User: An arginine on the target, an archaeal cytidylate kinase, lies against both CDR1 and CDR2 of this nanobody. Here are the sequences, each numbered sequentially rather than by an antibody scheme.

Target: MVCITISGQPGSGTSTLVGKLQQNFGWSSLNGGQVFRDEASKRGMDLLAFGQLCRDDLSVDRALDEELQRRISEPDGPDVIESRLAGRWAYQLGVDCVRLWLDVSENERARRVVEREGGTIQQRLSDSAMRMAIDHARFEELYGFQPADPEPYSDTISADDMSADEVFIETITILQKRGITNV

Starting nanobody: QVQLQESGGGLVQAGGSLRLSCAASGGIPGLYAMAWFRQAPGKAREFAAGIEVDDYDTDYEDSVKGRFTISRDNAKNTMYLQMNSLKPEDTAVYYCAAQVYFFYGFPDFRGGYDYWGKGTQVTVSS

Predicted structure:
């Protein structure tokens, strides 16, 4: 049974948090990449061809959403699901789990990338704004909502001033308060 | 139009190392991820390693995990693949690729890529 869904904008550190949960508790996880690979396999397609199909056909995105929803509903499913929309789907399905949004400002996300990889904050913000505009248009077309809309999330961590360890500890606190005892 | 140029390929003995570079001409607006794919003679092109720009997430094909390391230098607009402990089965043309579209709800490095380099040959002799 899924314990927690983890969502956030790109650059919010969601994958780092999932990794800490796996390392510290031996939890299983699922992300969109695994769902993508499983669907390609079901269709008998190599991943490169399937990726191109996804870009050309919105119905493929919807099929991947349906598969993600099925995995969220599984009694013996993964402990952690990481996807921008996993919290929304778990909320709509009425699954009893934590639905976490990891909130990191655009400026802080850009700063983190520059610290790791170099470049300038202004160039990073410009690149990010273009991608966010593309994402915004796509989510509006597919769903009529945005991942960051607050309604589906049970908990939000505001992490601009937090280290990865501090985010992990806060996540454990949230899980404990919700009665998830194997943390 | 965006052009990707690979370099650093060549002939190397088994157990040796090579470092591949991929330089992008101009910027890549909306860049989400970059990856290395490889194609051995008579086989399909396959994913080797990928890196997400925003989260520094990396992914590796199982057969290269622990031996290959992908990285980026944003200031130089360049991606690298450090290949250690090379094996004859690593012999392939290696392609750099860049992705500017994000799968909605399913961030995956192994998906479709928008821009491709012409490739660089890596040959590992036994």
């Amino acid at each position: 049974m899924v314990c927690i869904t983890i969502s956030g904008q790109p650059g919010s550190g969601t994958s780092t948090l999932v990794g800490k949960l796996q390392q510290n508790f031996g939890w299983s996880s699922l992300n969109g990449g695994q769902v993508f690979r499983d669907e390609a396999s079901k269709r008998g397609m190599d991943l490169l061809a399937f990726g191109q199909l996804c870009r050309d056909d919105l119905s493929v995105d919807r099929a991947l959403d349906e598969e993600l929803q099925r995995r969220i509903s599984e009694p013996d499913g993964p402990d952690v699901i990481e996807s921008r929309l996993a919290g929304r789907w778990a909320y709509q399905l009425g699954v009893d789990c934590v639905r976490l949004w990891l909130d990191v400002s655009e400026n802080e996300r850009a700063r983190r990338v520059v610290e790791r990889e170099g470049g300038t904050i202004q160039q990073r913000l410009s690149d990010s704004a273009m991608r966010m505009a593309i994402d915004h248009a796509r989510f509006e077309e597919l769903y009529g909502f945005q991942p960051a809309d607050p309604e589906p999330y049970s908990d939000t961590i505001s992490a601009d001033d937090m280290s990865a360890d501090e985010v992990f500890i806060e996540t454990i606190t949230i899980l404990q308060k919700r009665g998830i005892t194997n943390v | 139009q965006v052009q990707l140029q690979e370099s650093g390929g060549g002939l190397v003995q088994a157990g040796g190392s090579l470092r591949l570079s991929c330089a992008a001409s101009g910027g890549i607006p909306g860049l989400y991820a970059m990856a290395w794919f490889r194609q051995a003679p008579g086989k399909a092109r396959e994913f080797a390693a990928g890196i997400e720009v925003d989260d520094y997430d990396t992914d590796y094909e199982d057969s290269v995990k622990g031996r290959f390391t992908i990285s980026r230098d944003n200031a130089k607009n360049t991606m690298y693949l450090q290949m250690n402990s090379l094996k004859p089965e690593d012999t392939a043309v290696y392609y750099c690729a860049a992705q500017v579209y994000f799968f909605y709800g399913f961030p995956d490095f192994r998906g479709g890529y928008d821009y491709w380099g012409k490739g660089t040959q890596v040959t590992v002799s036994s």

How do they meet?

Model: Every binding verdict here rests on a computed assessment of a predicted structure, not on measurement. That arginine is the target's Arg131, which sits between the binder's Tyr32 and Asp54. CDR2 also reaches the target's Pro10 to Gly13 loop, while CDR3 spreads over nearby helices and the region around Ser83. The starting design is the first reference, and any improvement replaces it.

User: How does the D55N+F103W variant compare with the reference in affinity?

Model: It is predicted to fall short, with no reliable placement on the target. In the reference, the binder's Asp55 in CDR2 hydrogen-bonds to the backbone of target Gly11, Ser12 and Gly13, and its Phe103 in CDR3 rests on target Gly51 and Cys54. Asparagine may suit that glycine-rich loop less than a carboxylate does, or tryptophan may be too bulky; the two effects cannot be separated.

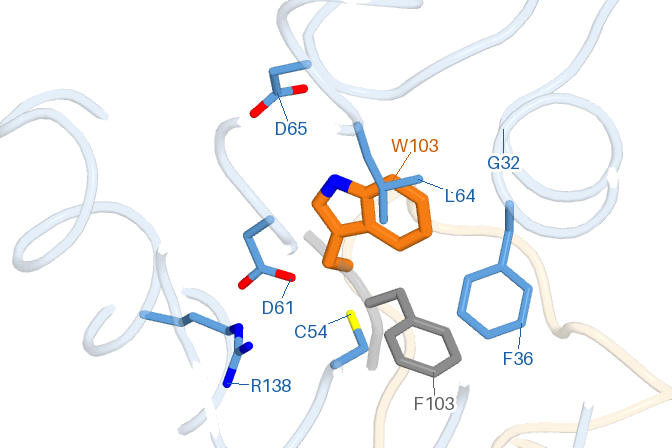
F103W near target Phe36, Cys54 and Leu64, with the old side chain gray, the new one orange and target residues blue. Here and below, any dashes link polar atoms that lie close in one sampled model; the text counts only contacts that most of the models share.

User: What does Y101F do to the strength of the complex?

Model: Nothing notable in the prediction, so the reference stays. The binder's Tyr101, in CDR3, touches target Ile134 and bonds through its backbone to target Arg55. Phenylalanine instead lies against Arg55, Ile134 and Arg138, suggesting that the hydroxyl is dispensable.

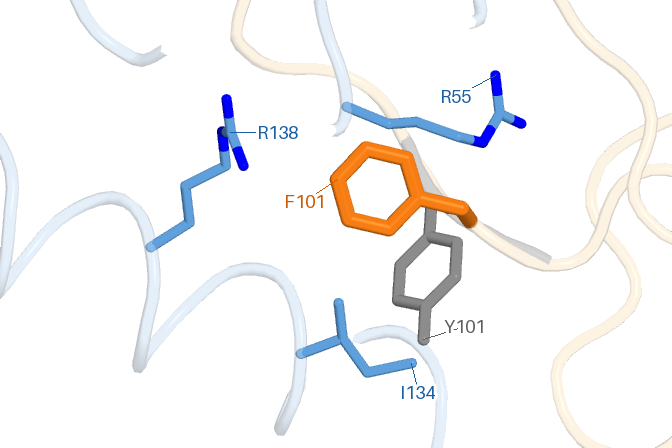
Y101F with target Arg55, Ile134 and Arg138.

User: Does Y56G reduce how well the binder holds on?

Model: No, the modelled hold becomes firmer, and this becomes the reference. The binder's Tyr56 in CDR2 leans on target Arg116 and Glu117, which glycine only grazes. The backbone hydrogen bond to Arg116 passes from binder Asp54 to Asp55, and framework Arg72 now packs against Glu117. Removing the ring may let the loop settle more comfortably.

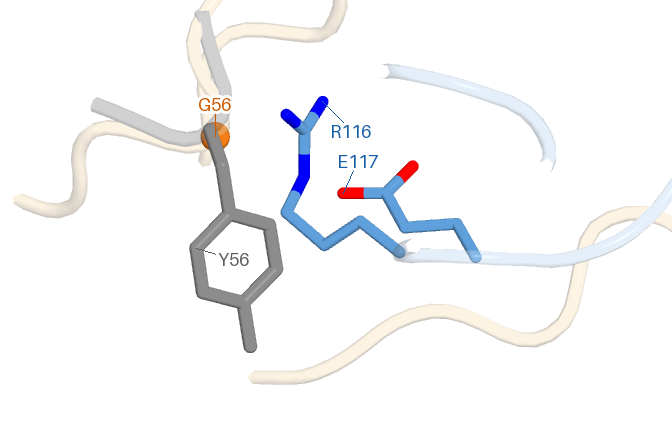
Y56G beside target Arg116 and Glu117.

User: What is the expected binding outcome of Y32D+G56K+Y104H?

Model: Probably much diminished binding, with no trustworthy pose, so the reference stands. The binder loses the CDR1 ring that lies on target Arg131 and regains bulk at position 56. It also loses Tyr104 in CDR3, which contacts target Asp61, Leu64 and Phe139 and hydrogen-bonds to Asp65. Any of these could be responsible.

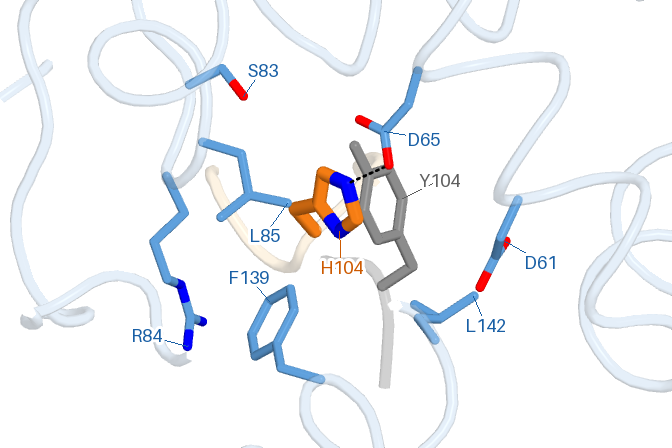
Y104H with target Asp61, Asp65, Arg84 and Phe139.

User: How would P29A+F102L change the binder's engagement with the target?

Model: It strengthens predicted engagement, and both changes carry forward. In CDR1, Pro29 touches target Met130, while alanine reaches Asp127 too. In CDR3, Phe102 lies on target Phe36 and Arg55, whereas leucine merely brushes Asp135. Binder Tyr32 also gains a hydrogen bond to Asp135. The loops may fit better with these smaller residues, but neither change can take the credit alone.

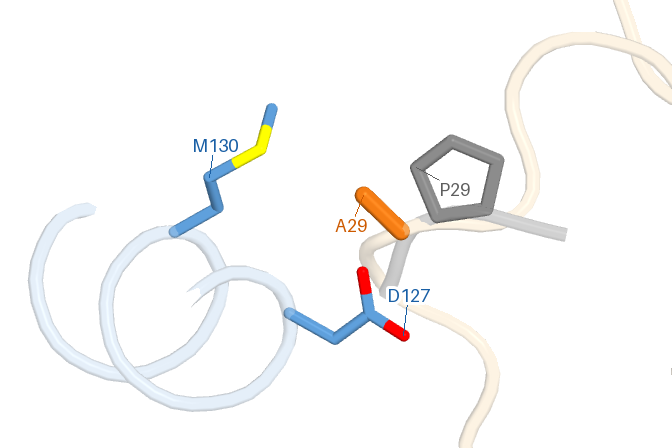
P29A next to target Asp127 and Met130.

User: How does D114N compare with the reference?

Model: It matches the reference closely in predicted affinity and is not kept. The binder's Asp114 in CDR3 forms a salt bridge with target Arg55, and asparagine retains contact without the charge. That ion pair appears to contribute little.

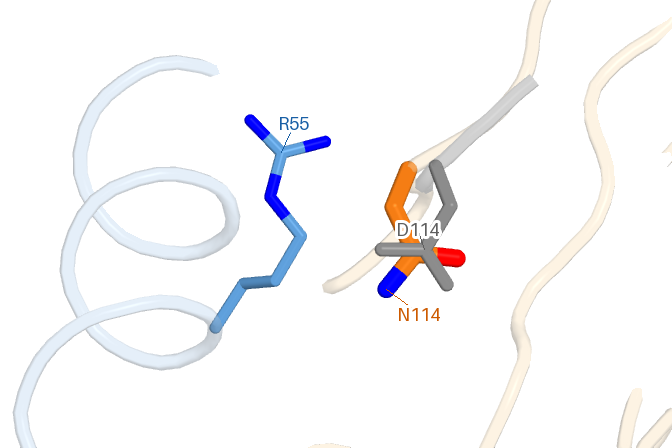
D114N facing target Arg55.

User: What does Y104D+R110L do to the strength of the complex?

Model: It weakens it greatly in the prediction, leaving no dependable pose, and is dropped. The binder's Tyr104 nestles against target Leu64 and Asp65 with hydrogen bonds to both, while its Arg110, also in CDR3, hardly reaches target Leu47. An aspartate near the acidic Asp65 could be repelled, though the leucine may contribute too.

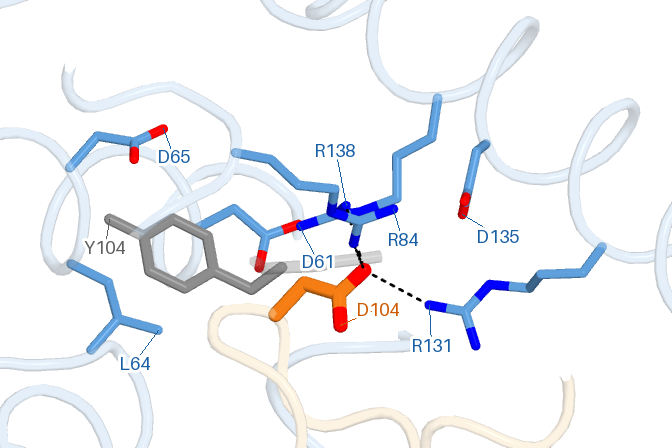
Y104D with target Asp61, Leu64, Asp65 and Arg84.

User: Does G105D+F106Y loosen the hold?

Model: No, the computed hold is about the same, and the reference stays. In CDR3, Gly105 skims target Arg84 and Phe106 touches Ser83. The new aspartate hydrogen-bonds to Ser83 and the backbone of Arg84 and Leu85. The tyrosine fits among target Gly32, Phe36, Leu64 and Leu68 and bonds to Asp65. Binder Tyr32 loses its bond to Asp135, but the contacts do not really explain why these additions bring no gain.

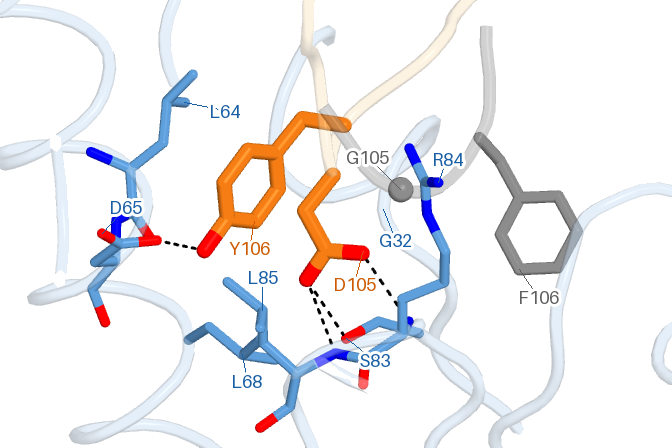
G105D+F106Y near target Leu64, Asp65, Ser83 and Arg84, with the old binder overlaid on the new pose.

User: What is the expected binding outcome of G30L?

Model: Probably improved binding, making this the reference. The binder's Gly30 in CDR1 scarcely meets target Arg131, whereas leucine lies across Met130, Arg131 and Ile134. Covering this largely nonpolar face of the helix plausibly accounts for the gain.

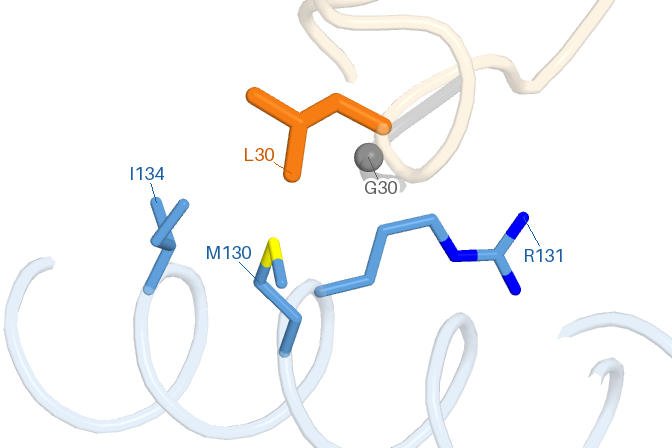
G30L with target Met130, Arg131 and Ile134.

User: How would D54H change engagement?

Model: It sharply weakens modelled engagement, with no convincing pose, so it is discarded. The binder's Asp54 in CDR2 forms salt bridges with target Arg124 and Arg131, rests on Pro10 and bonds through its backbone to Arg116. Histidine is larger and lacks the negative charge that this arginine cluster seems to favor.

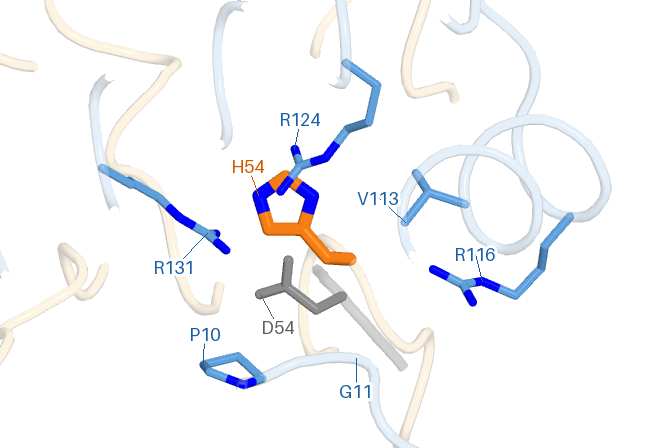
D54H among target Pro10, Arg116, Arg124 and Arg131, with the variant overlaid on the earlier pose.

User: How does Y101V compare with the reference?

Model: Its predicted affinity is about level, so the reference remains. The binder's Tyr101 now touches target Arg55 and Arg138, hydrogen-bonding to the latter, while valine makes no lasting contact. Binder Phe106 picks up target Gly32 and Leu68, which may compensate, or the ring may simply matter little.

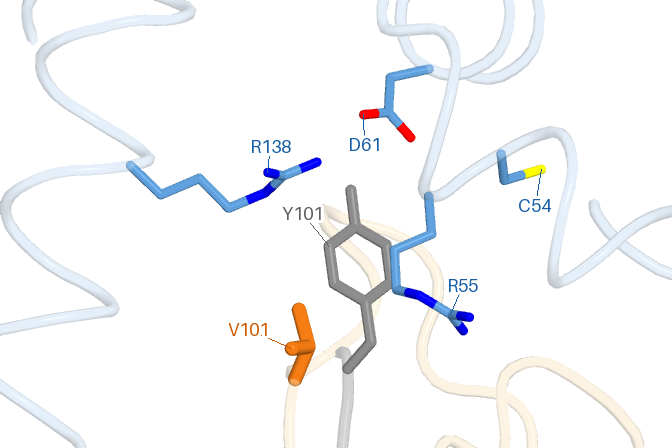
Y101V with target Cys54, Arg55, Asp61 and Arg138.

User: What does R110D+Y115D do to the strength of the complex?

Model: It is predicted to weaken it severely and is not kept. The binder's Arg110 lies against target Arg37 in the reference, but the variant docks differently, with Asp110 pairing with target Arg116 uncomfortably close to Glu117. Position 115 in CDR3 has no stable target contact either way. The added negative charge may disturb CDR3, and the new salt bridge is no sign of a better fit.

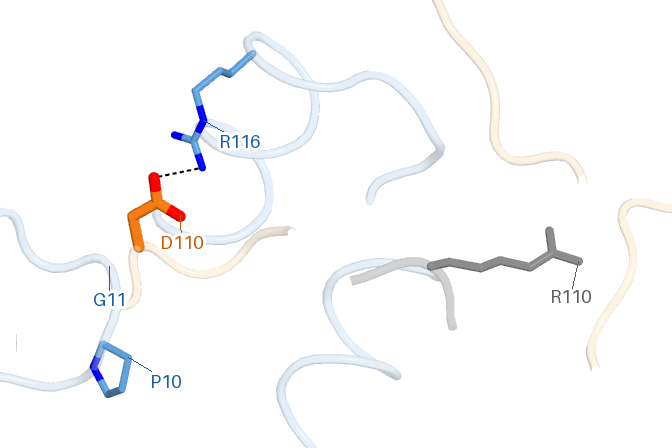
R110D near target Pro10, Gly11 and Arg116, with the old binder overlaid on the new pose.

User: Does Y32W+D54F+G56S reduce the hold?

Model: Yes, the predicted hold is far weaker, with no credible pose, and the reference stands. The binder's Tyr32, which touches target Pro10 and Arg131 and bonds to Asp135, grows larger, and position 56 gains a side chain near Arg116. Phenylalanine cannot replace the salt bridges of binder Asp54. That loss is the likeliest cause, given D54H, though it is not isolated here.

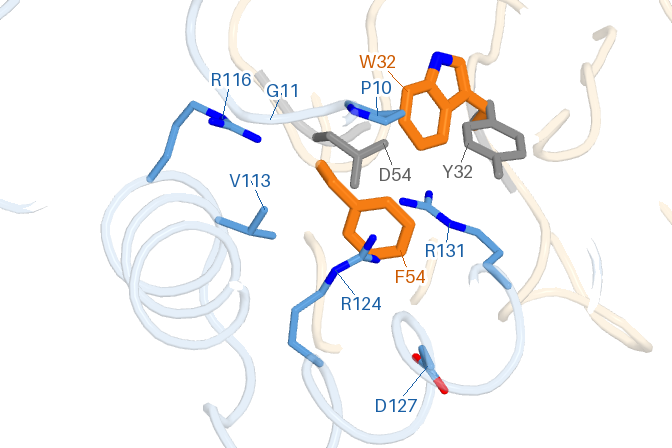
Y32W+D54F around target Pro10, Arg124 and Arg131, with the variant overlaid on the earlier pose.

User: What is the expected binding outcome of D54L?

Model: Probably greatly diminished binding, so Asp54 stays. Leucine touches target Pro10 and Arg131, but both salt bridges and the backbone bond to Arg116 disappear. Binder Arg72 also ends up near the like-charged target Arg124. Since leucine is close to aspartate in shape, charge looks like the main requirement.

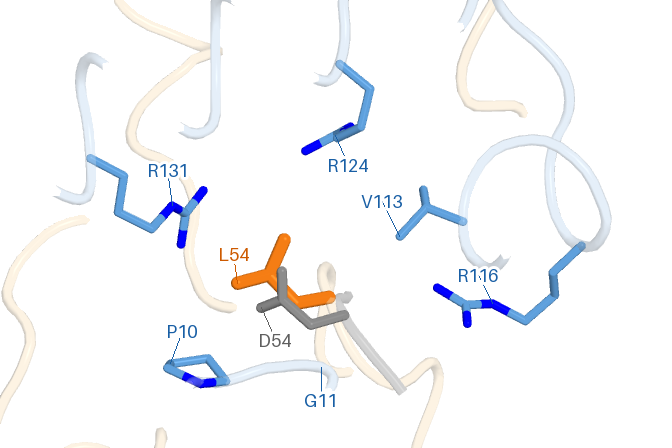
D54L among target Pro10, Arg116, Arg124 and Arg131.

User: How would Y101S change engagement?

Model: It leaves computed engagement essentially unchanged and is not adopted. Serine gives up the contacts of binder Tyr101 with target Arg55 and Arg138 and finds no steady replacement. With phenylalanine and valine also tolerated, this side chain seems to carry little of the interface.

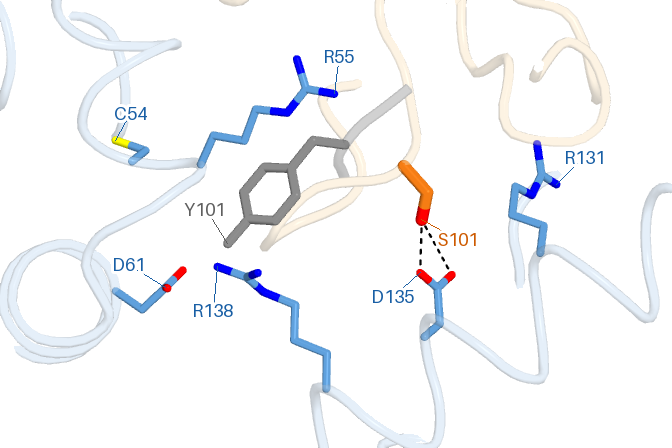
Y101S with target Arg55, Asp61 and Arg138.

User: How does Y32L+L102A+Y104N compare with the reference?

Model: It outperforms the reference in predicted affinity and replaces it. Leu32 keeps contact with target Arg131 but gives up Pro10 and Asp135. Ala102 loses leucine's contacts with target Pro10 and Arg84. Where Tyr104 engages target Leu64 and Asp65, asparagine hydrogen-bonds to Ser83 and, through its backbone, to Arg84. Binder Phe103 now reaches Asp65, while Leu30 slips off Arg131 and Ile134. Smaller side chains may let CDR3 repack, but no single change is shown to be responsible.

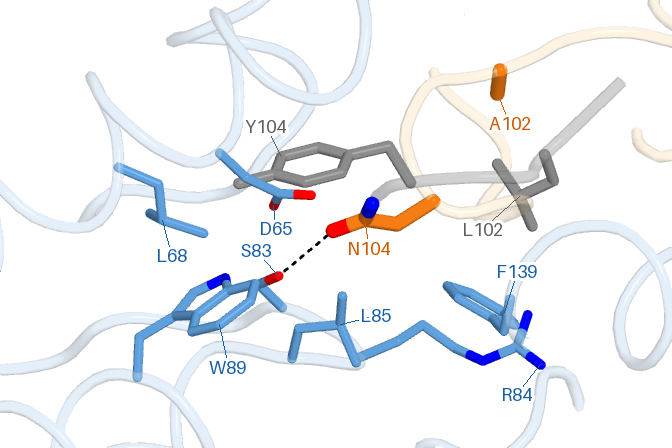
L102A+Y104N with target Asp65, Ser83, Arg84 and Leu85.

User: Which design comes out best overall?

Model: This last one, which carries P29A+G30L+Y32L+Y56G+F102A+Y104N. It has a confidently modelled interface and is predicted to bind far better than the start.

Final nanobody: QVQLQESGGGLVQAGGSLRLSCAASGGIALLLAMAWFRQAPGKAREFAAGIEVDDGDTDYEDSVKGRFTISRDNAKNTMYLQMNSLKPEDTAVYYCAAQVYAFNGFPDFRGGYDYWGKGTQVTVSS

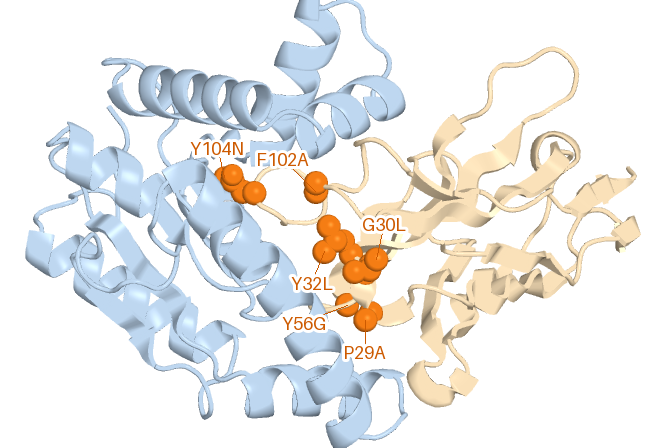
The final complex, with the target pale blue, the binder pale orange and side chains that differ from the start as orange spheres.

User: What does this target want from a binder?

Model: Most clearly, the predictions favor aspartate at binder position 54, between target Arg124 and Arg131. Beside it they favor glycine over tyrosine at 56. Asp55 against the target's glycine-rich loop and framework Arg72 and Asn74 against Glu117 complete that side, though none is tested alone.

In CDR1, they favor nonpolar residues along the helix bearing Met130 and Arg131: Ala29, Leu30 and Leu32. Only Leu30 is supported by a single change, and its contacts fade in the final model.

In CDR3, the best model has a small residue at 102, aromatic Phe103 against target Phe36 and Leu64, neutral polar Asn104 at target Ser83 and Arg84, and Asp108 paired with target Arg37. Position 101 tolerates varied side chains, and 114 can do without its charge.

The predictions argue against losing the carboxylate at 54 and, less certainly because other changes come along, against aspartate at 32, 104, 110 or 115. They also discourage adding contacts for their own sake, since several predicted gains come with smaller side chains.